Designing a minibinder against Gar1

The starting design is a 63-residue helical minibinder modelled against the strands and loops of Gar1, an H/ACA RNA-protein complex protein from Thermoprotei.

Target sequence: MRPIGKVRLFTRNKNLLVEAGEVPEIGEKVYDEKMAVVGYVYDVIGPVSAPFVLVKVDESRWKPEAFIGKILYWKGSPRRNGKKKRGVKTHVGR

Starting binder sequence: PSFFEYDFRGLIYYYLVLKKLIKKNPSEEIRREYRRVKEKYEDLEEVMPEEVKRLVEEIERLQ

This is the structural model for those sequences.
Amino acid sequence: MRPIGKVRLFTRNKNLLVEAGEVPEIGEKVYDEKMAVVGYVYDVIGPVSAPFVLVKVDESRWKPEAFIGKILYWKGSPRRNGKKKRGVKTHVGR
Amino acid sequence: PSFFEYDFRGLIYYYLVLKKLIKKNPSEEIRREYRRVKEKYEDLEEVMPEEVKRLVEEIERLQ
Repeated sequence: MRPIGKVRLFTRNKNLLVEAGEVPEIGEKVYDEKMAVVGYVYDVIGPVSAPFVLVKVDESRWKPEAFIGKILYWKGSPRRNGKKKRGVKTHVGR
Repeated sequence: PSFFEYDFRGLIYYYLVLKKLIKKNPSEEIRREYRRVKEKYEDLEEVMPEEVKRLVEEIERLQ
């Protein structure tokens, strides 16, 4: 588990606004400190030097406001080789 | 100072342009784009420095 950052607030558009030290890809699952799924990365906004990650929360399971001040986590994606030898051209089923 | 440190000025101007366009031409494509961009802008506004907020409000008044 890798930390994304601290939740600063819950927005009126129903996003947790996370002060990100590390920015997951959009769509990545987001976890709490106990490795329970909280939701997913919805978007990234703000300056390049100080990004904010927007997280959509599964409100059927969670009260989003309870996360304010807490750290959220992601699993980290397996690193792909930067030479583009994978992705669209080398695997079956991708 | 802090206004010029933000690389999101394009989002602000794009939102303001869409706000004008939707009043003139409320096609489904423009409405969809406006809603998408409006949500991004609103969440950015939550962390926007006050001086930047005032500047945006002034720009809107002059339009």

The binder's second helix supplies most of the contacts. Its Glu39, Glu42, Asp43 and Glu45 face a polar patch around target Arg12 and Asn13, while its Lys40 forms a salt bridge with the target's own Asp43. Further along, binder Glu46 rests on target Leu9 and Thr11, and binder Val47 on target Arg8, Leu17 and Phe52. From the first helix, Phe8 reaches target Gly46 and Pro47.

Every structure and binding verdict here is computed, not measured. Each step alters the best design so far, called the parent sequence.

1. What follows from S2P in the binder's N-terminal loop and E50G in its third helix, where neither old residue steadily touches Gar1? Result: Predicted binding is improved, and both substitutions are kept. Neither new residue makes a steady contact, but binder Phe4, Leu44 and Met48 now meet target Val48, Ile45 and Pro47, respectively, while binder Val47 leaves target Arg8. The benefit seems indirect and cannot be assigned to either substitution.

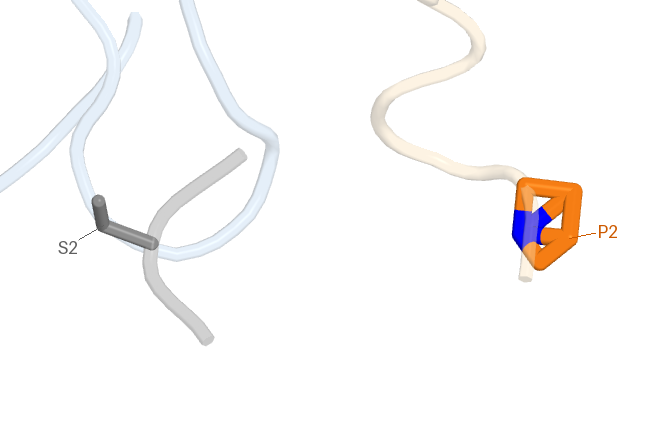
S2P, with no target residue near enough to draw; close-ups show old side chains in gray, new ones in orange and target residues in blue. Throughout, dashed lines are the polar contacts of just the one model drawn; some don't hold up in repeat predictions, and the text doesn't count them.

2. Binder Glu39, in the second helix, lies against target Asn13 and makes a backbone hydrogen bond to it. How does E39R fare? Result: Predicted binding is much weaker, and the parent sequence stays. The variant cannot be placed reliably. A positive side chain may be unwelcome so near target Arg12.

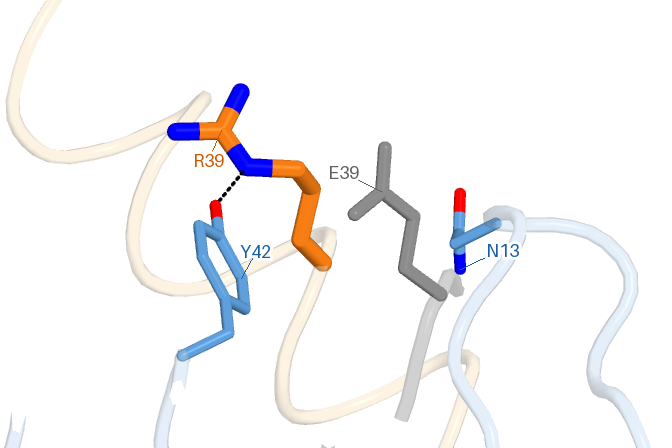
E39R with target Asn13 and Tyr42.

3. Binder Asp43 hydrogen-bonds to target Thr11, Asn13 and Asn15 and touches Leu54, while binder Glu45 pairs with target Arg12. What happens with D43E and E45D? Result: The pair is predicted to impair binding severely and is dropped. No dependable binding arrangement emerges. Both charges are preserved, so side-chain length probably matters at one or both sites.

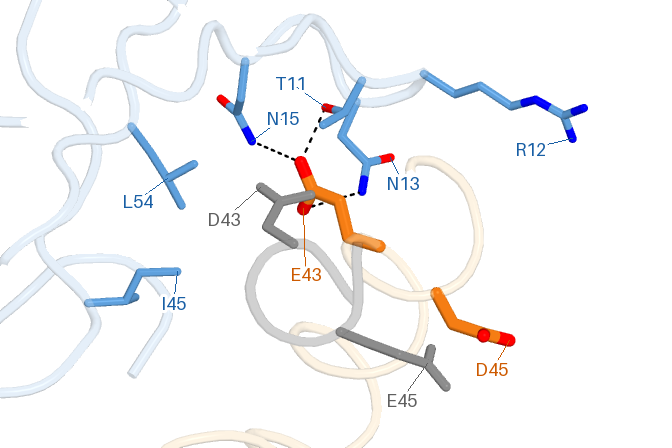
D43E and E45D with target Thr11, Arg12, Asn13, Asn15 and Leu54.

4. What does F8R do in the first helix, where the ring of Phe8 covers target Gly46 and Pro47? Result: Predicted binding is greatly reduced, so Phe8 remains. The binder's position becomes uncertain. Glycine and proline offer a surface suited to an aromatic ring, and arginine probably finds no partner for its charge there.

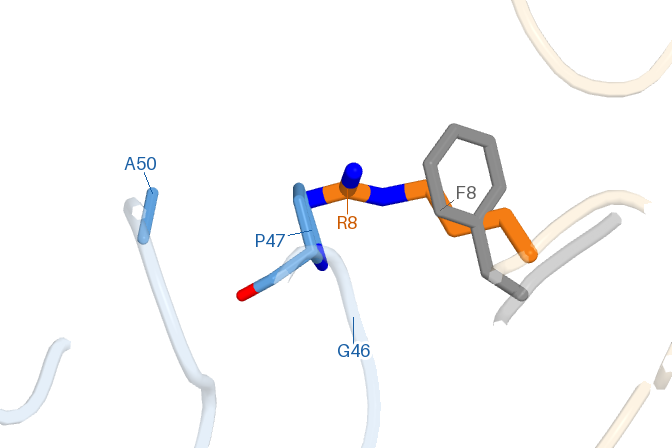
F8R with target Gly46, Pro47 and Ala50.

5. Glu5, in the binder's N-terminal loop, has no lasting contact with the target. Does E5F make a difference? Result: The variant is a better predicted binder and becomes the parent sequence. Phe5 also lacks a steady contact, although binder Lys40 now leans on target Ile45. The contacts do not clearly explain the gain.

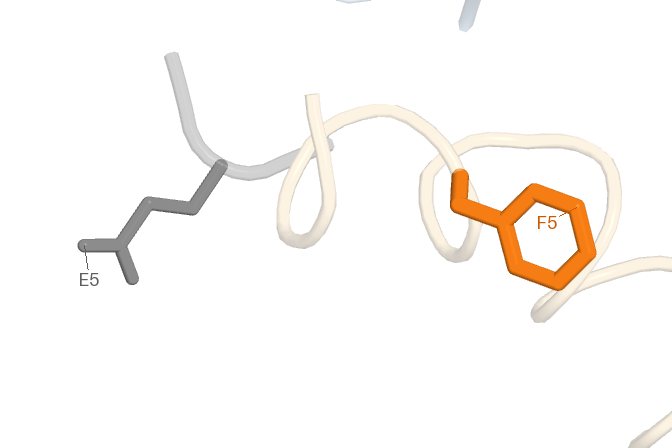
E5F, with no target residue close enough to show.

6. Binder Lys40 meets target Asp43 and Ile45, binder Glu42 engages target Arg12 and Asn13, and binder Asp43 bonds to the polar patch. What comes of K40Y, E42W and D43F? Result: The combination is predicted to be very harmful and is discarded. The model offers no reliable placement. Large aromatic groups probably crowd the site and remove charge pairing, though their separate effects are unknown.

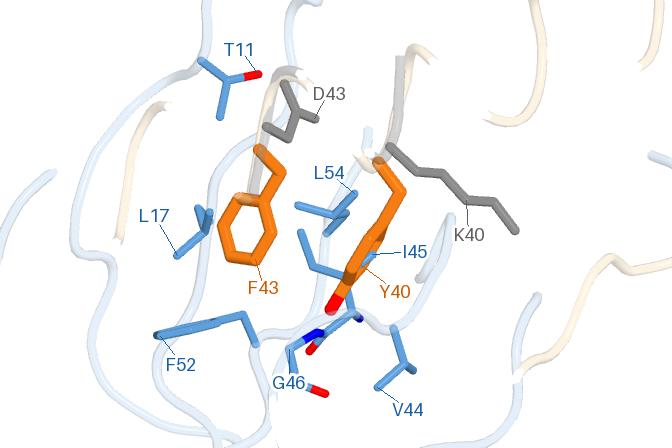
D43F and K40Y with target residues including Thr11, Ile45, Phe52 and Leu54.

7. Leu44, in the binder's second helix, sits against target Ile45. How does L44F compare? Result: Predicted binding is far weaker, and leucine is retained. The complex is no longer well defined. Both residues are hydrophobic, which suggests that the larger, rigid ring is a poor fit for the space.

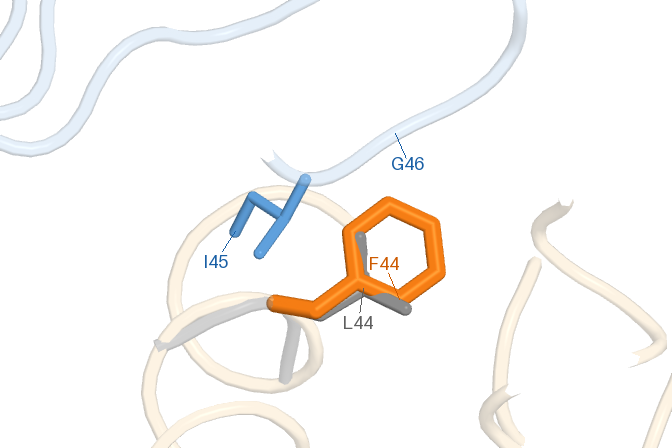
L44F with target Ile45 and Gly46.

8. Binder Asp7, a loop residue just before the first helix, only grazes target Gly46. What is the effect of D7P? Result: It is predicted to impair binding greatly and is not kept. Pro7 has no steady target contact. So little contact is lost that the cause may lie within the binder, perhaps in how aspartate supports the turn into the helix.

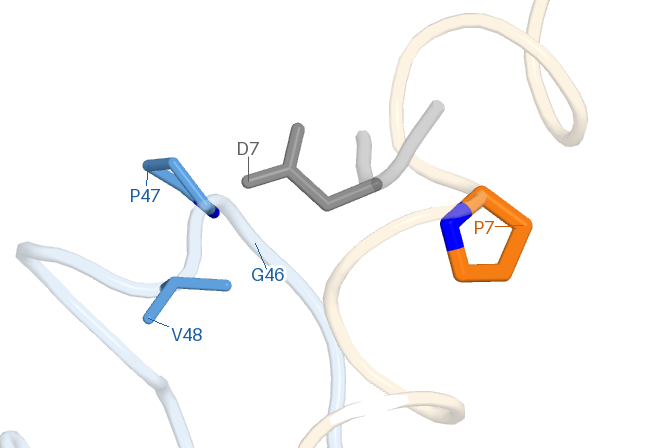
D7P with target Gly46, Pro47 and Val48.

9. What about D7E, which lengthens that same side chain near target Gly46 and preserves its charge? Result: Predicted binding is sharply reduced, so Asp7 stays. Glu7 brushes target Val48, binder Glu46 loses a hydrogen bond to the backbone of target Arg12, and binder Met48 leaves target Pro47. Together with D7P, this suggests that aspartate's particular geometry matters and that charge alone is insufficient.

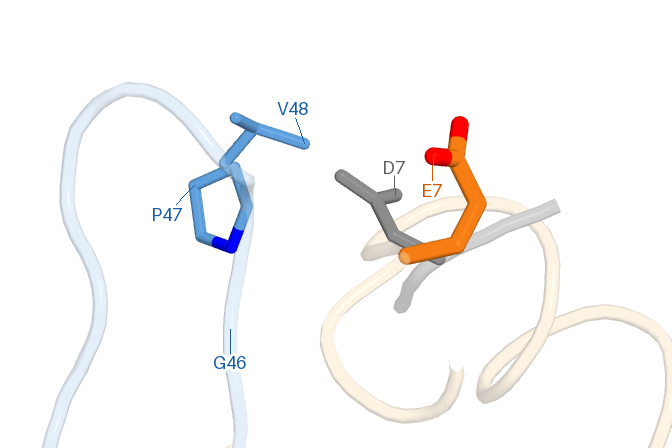
D7E with target Gly46, Pro47 and Val48.

10. Binder Phe3, in the loop, has no steady partner, binder Asp43 bonds to the polar patch, and binder Val47 touches target Leu17 and Phe52. How do F3Y, D43N and V47N fare? Result: The variant is a much poorer predicted binder and is set aside. Its placement is unreliable. Altered hydrogen bonding at position 43 or a polar amide against hydrophobic residues at position 47 could be responsible.

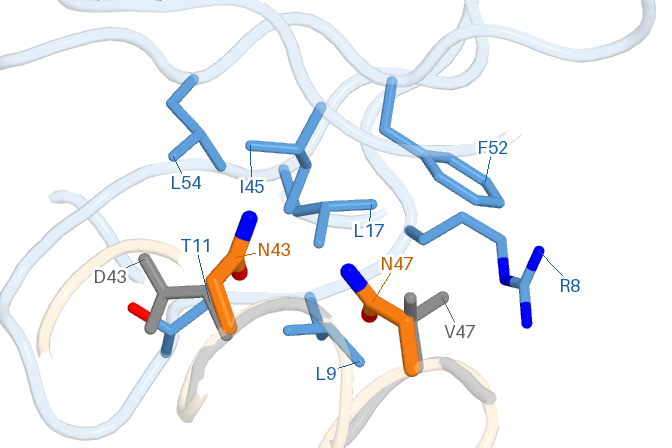
D43N and V47N with target residues including Thr11, Leu17, Phe52 and Leu54.

11. In the current parent sequence, Phe4 in the loop, Ile12 in the first helix and Arg31 in the second all lack steady target contacts. What follows from F4Y, I12V and R31K? Result: Predicted binding is greatly improved, and all three are carried forward. The binder shifts, and Tyr4 settles on target Val44 and Val48. Binder Pro2 also meets Val44, while binder Phe3 forms a backbone-to-backbone hydrogen bond with it and rests on target Ile45. Binder Phe8, Glu39 and Glu46 give up packing against target Gly46, Asn13 and Thr11, respectively. The loop's new strand-like pairing plausibly explains the gain, but Tyr4 is not tested alone and cannot take sole credit.

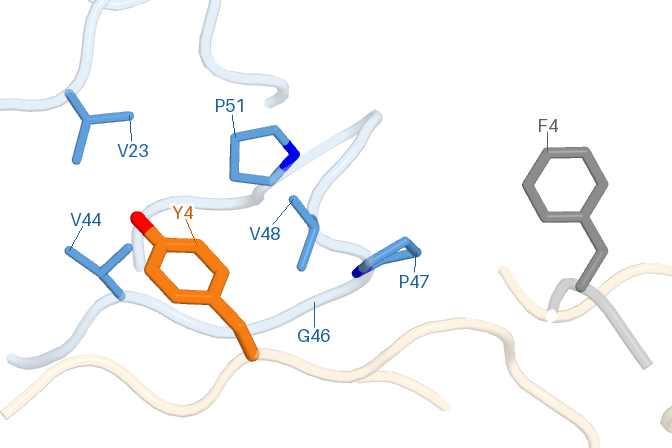
F4Y with target Val23, Val44, Gly46, Pro47, Val48 and Pro51.

12. Binder Pro2 now touches target Val44, binder Lys40 meets target Asp43 and Ile45, and binder Val47 contacts target Leu17 and Phe52. What do P2V, K40V and V47K do? Result: Predicted binding is much weaker, and none is adopted. No trustworthy arrangement is found. Losing a salt bridge and putting a charge on a hydrophobic patch are both plausible causes.

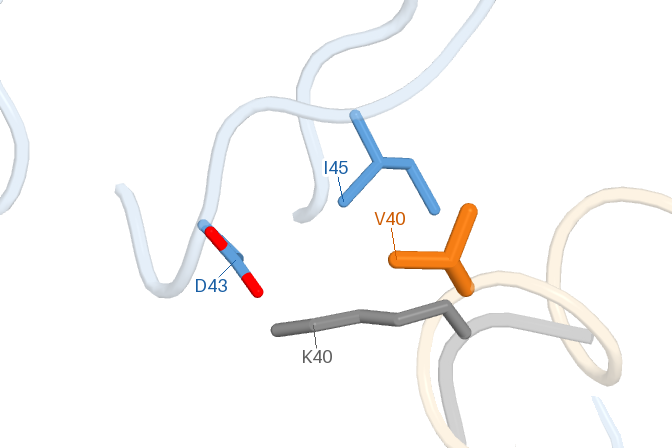
K40V with target Asp43 and Ile45.

13. Binder Phe5 now lies on target Gly46 and Pro47, and its backbone hydrogen-bonds to those of target Gly46 and Val48. How does F5V fare? Result: The substitution is predicted to be very harmful, so Phe5 stays. Val5 touches the same surface but loses the bond to Val48, while binder Leu44 gains contact with Gly46. A smaller, beta-branched side chain may hold the loop less well in register.

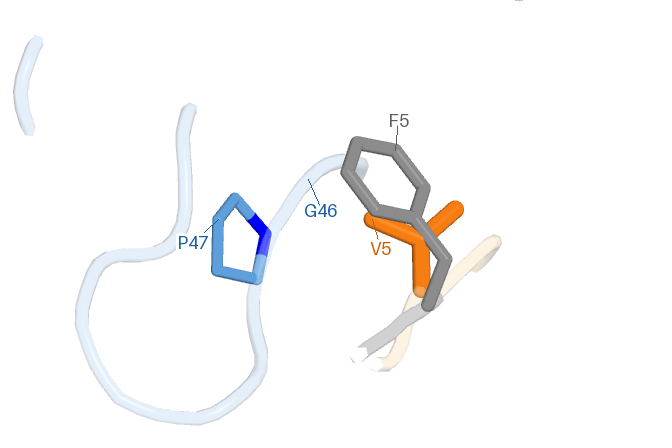
F5V with target Gly46 and Pro47.

14. Binder Tyr4 and Phe5 lie along the target's Val44 to Val48 stretch, and binder Glu42 engages target Arg12 and Asn13. What happens with Y4F, F5K and E42Q? Result: Predicted binding is greatly reduced, and the parent sequence stands. The binder moves, its Pro2 and Phe3 losing their hold on target Val44 and Ile45. Phe4 retains only target Val48, Lys5 has no steady contact, and Gln42 keeps its partners without the salt bridge. Loop detachment and lost charge pairing may both contribute.

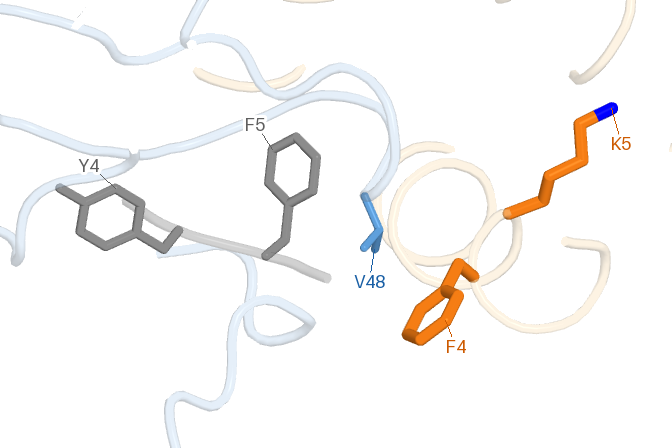
Y4F and F5K with target Val48.

15. Binder Phe3 and Phe5 pair with the target backbone, with Phe3 resting on target Ile45 and Phe5 on Gly46 and Pro47. What is the effect of F3H with F5M? Result: This is a far poorer predicted binder and is not retained. It has no well-defined position. Although the backbone groups remain available, their pairing may depend on support from one or both phenyl rings.

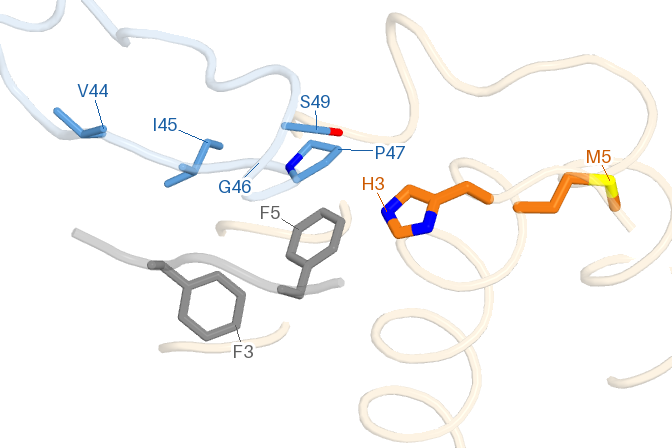
F3H and F5M with target Val44, Ile45, Gly46, Pro47 and Ser49.

16. Binder Pro2 contacts target Val44, binder Tyr6 skims target Pro47, and binder Leu44 sits on target Ile45 and Phe52. How do P2I, Y6W and L44I fare? Result: Together they are predicted to impair binding severely and are dropped. The placement is too uncertain to interpret. A shape requirement at position 44 would agree with step 7, but either loop substitution could also be responsible.

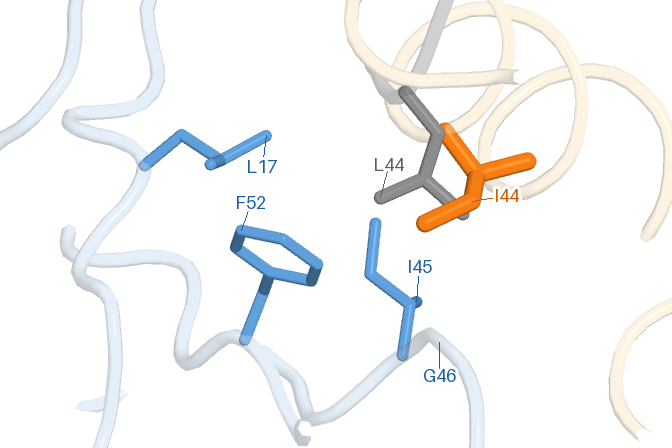
L44I with target Leu17, Ile45, Gly46 and Phe52.

17. What does F5G do, given that binder Phe5 covers target Gly46 and Pro47 and bonds to the target backbone? Result: Predicted binding is far weaker, and phenylalanine remains. Gly5 makes no steady contact, and the loop slips: binder Pro2 and Phe3 leave target Val44 and Ile45, with Pro2 bonding to target Val48 and Phe3 moving onto Gly46 and Pro47. Another ring thus fills the vacated site, suggesting that Phe5 normally fixes the register.

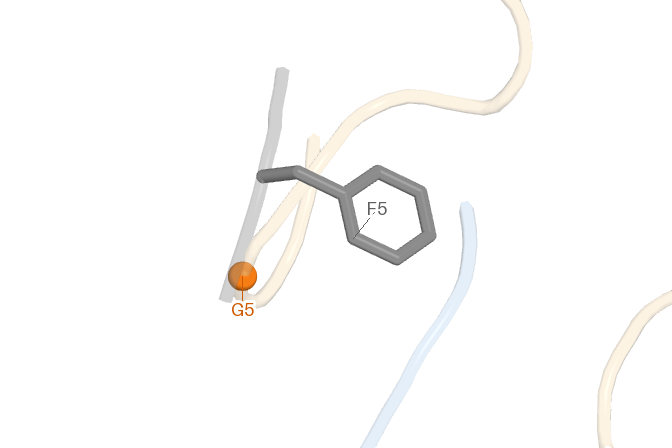
F5G, with no target residue within drawing range.

18. Binder Asp43 hydrogen-bonds to target Thr11, Asn13 and Asn15 and lies against Leu54. What happens with D43N alone? Result: Predicted binding is sharply reduced, so aspartate is kept. No reliable complex is modelled. Asparagine is similar in size but neutral, and it swaps an acceptor oxygen for a donor group. The site therefore seems to need a carboxylate, and step 3 hints that its reach may matter too.

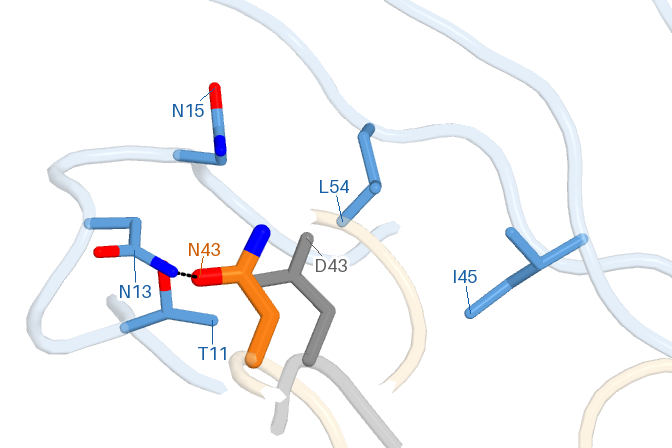
D43N with target Thr11, Asn13, Asn15, Ile45 and Leu54.

19. Binder Pro2 touches target Val44, binder Tyr4 spans target Val44 and Val48, and binder Phe5 covers target Gly46 and Pro47. What comes of P2Y, Y4L and F5T? Result: The set is predicted to be very harmful and is not adopted. Tyr2 reaches target Ile26, Leu4 lies on target Val44, Ile45 and Gly46, and binder Glu39 and Glu46 regain packing on target Asn13 and Thr11. Thr5 keeps the backbone bonds but loses the ring's packing. Backbone pairing alone appears insufficient, though no single substitution can be blamed.

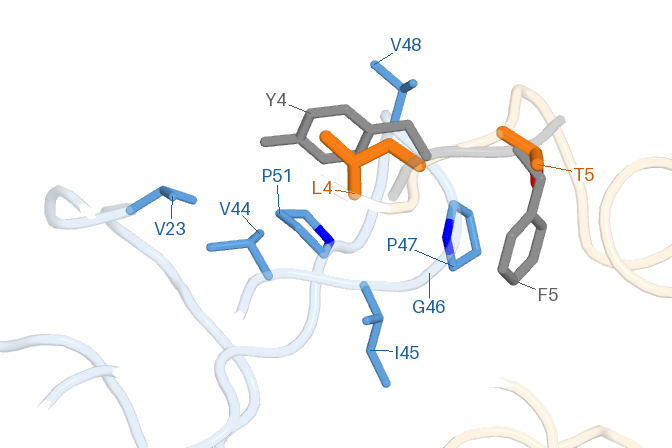
Y4L and F5T with target residues including Val44, Ile45, Gly46, Pro47 and Val48.

The best design comes from step 11 and carries S2P, F4Y, E5F, I12V, R31K and E50G. Its predicted binding is much stronger than that of the starting design, and its interface is modelled with confidence.

Final binder sequence: PPFYFYDFRGLVYYYLVLKKLIKKNPSEEIKREYRRVKEKYEDLEEVMPGEVKRLVEEIERLQ

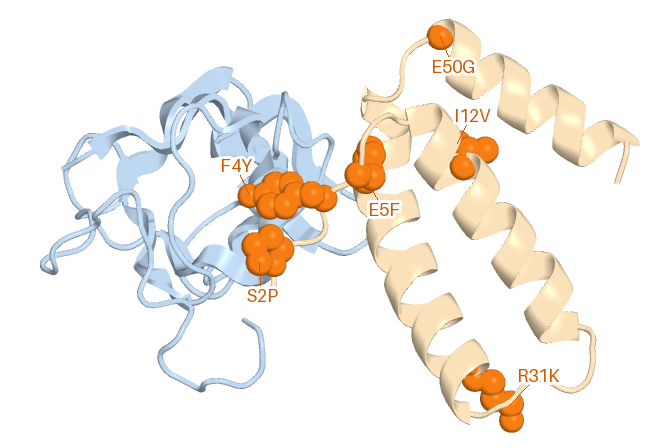
The whole final complex, with the target pale blue, the binder pale orange and side chains that differ from the start as orange spheres.

The predictions favor a binder that holds Gar1 with both an extended loop and a helix. In the loop, binder Phe3 and Phe5 pair with the backbone of target Val44, Gly46 and Val48, while binder Pro2, Phe3, Tyr4 and Phe5 cover that nonpolar stretch, joined by Phe8 from the first helix. Single substitutions support aromatic rings at positions 5 and 8 and aspartate at position 7, despite its marginal contact. The evidence for positions 2 to 4 comes only from combinations.

On the second helix, the predictions favor aspartate at binder position 43, facing target Thr11, Asn13 and Asn15, and leucine at position 44, against target Ile45 and Phe52. With less direct support, they favor acids at positions 42 and 45 for target Arg12, lysine at 40 for target Asp43, and a small hydrophobic residue at 47 for target Leu17 and Phe52. They disfavor arginine at binder positions 8 and 39, a small side chain at 5, proline or glutamate at 7, a phenyl ring at 44 and loss of the charge at 43.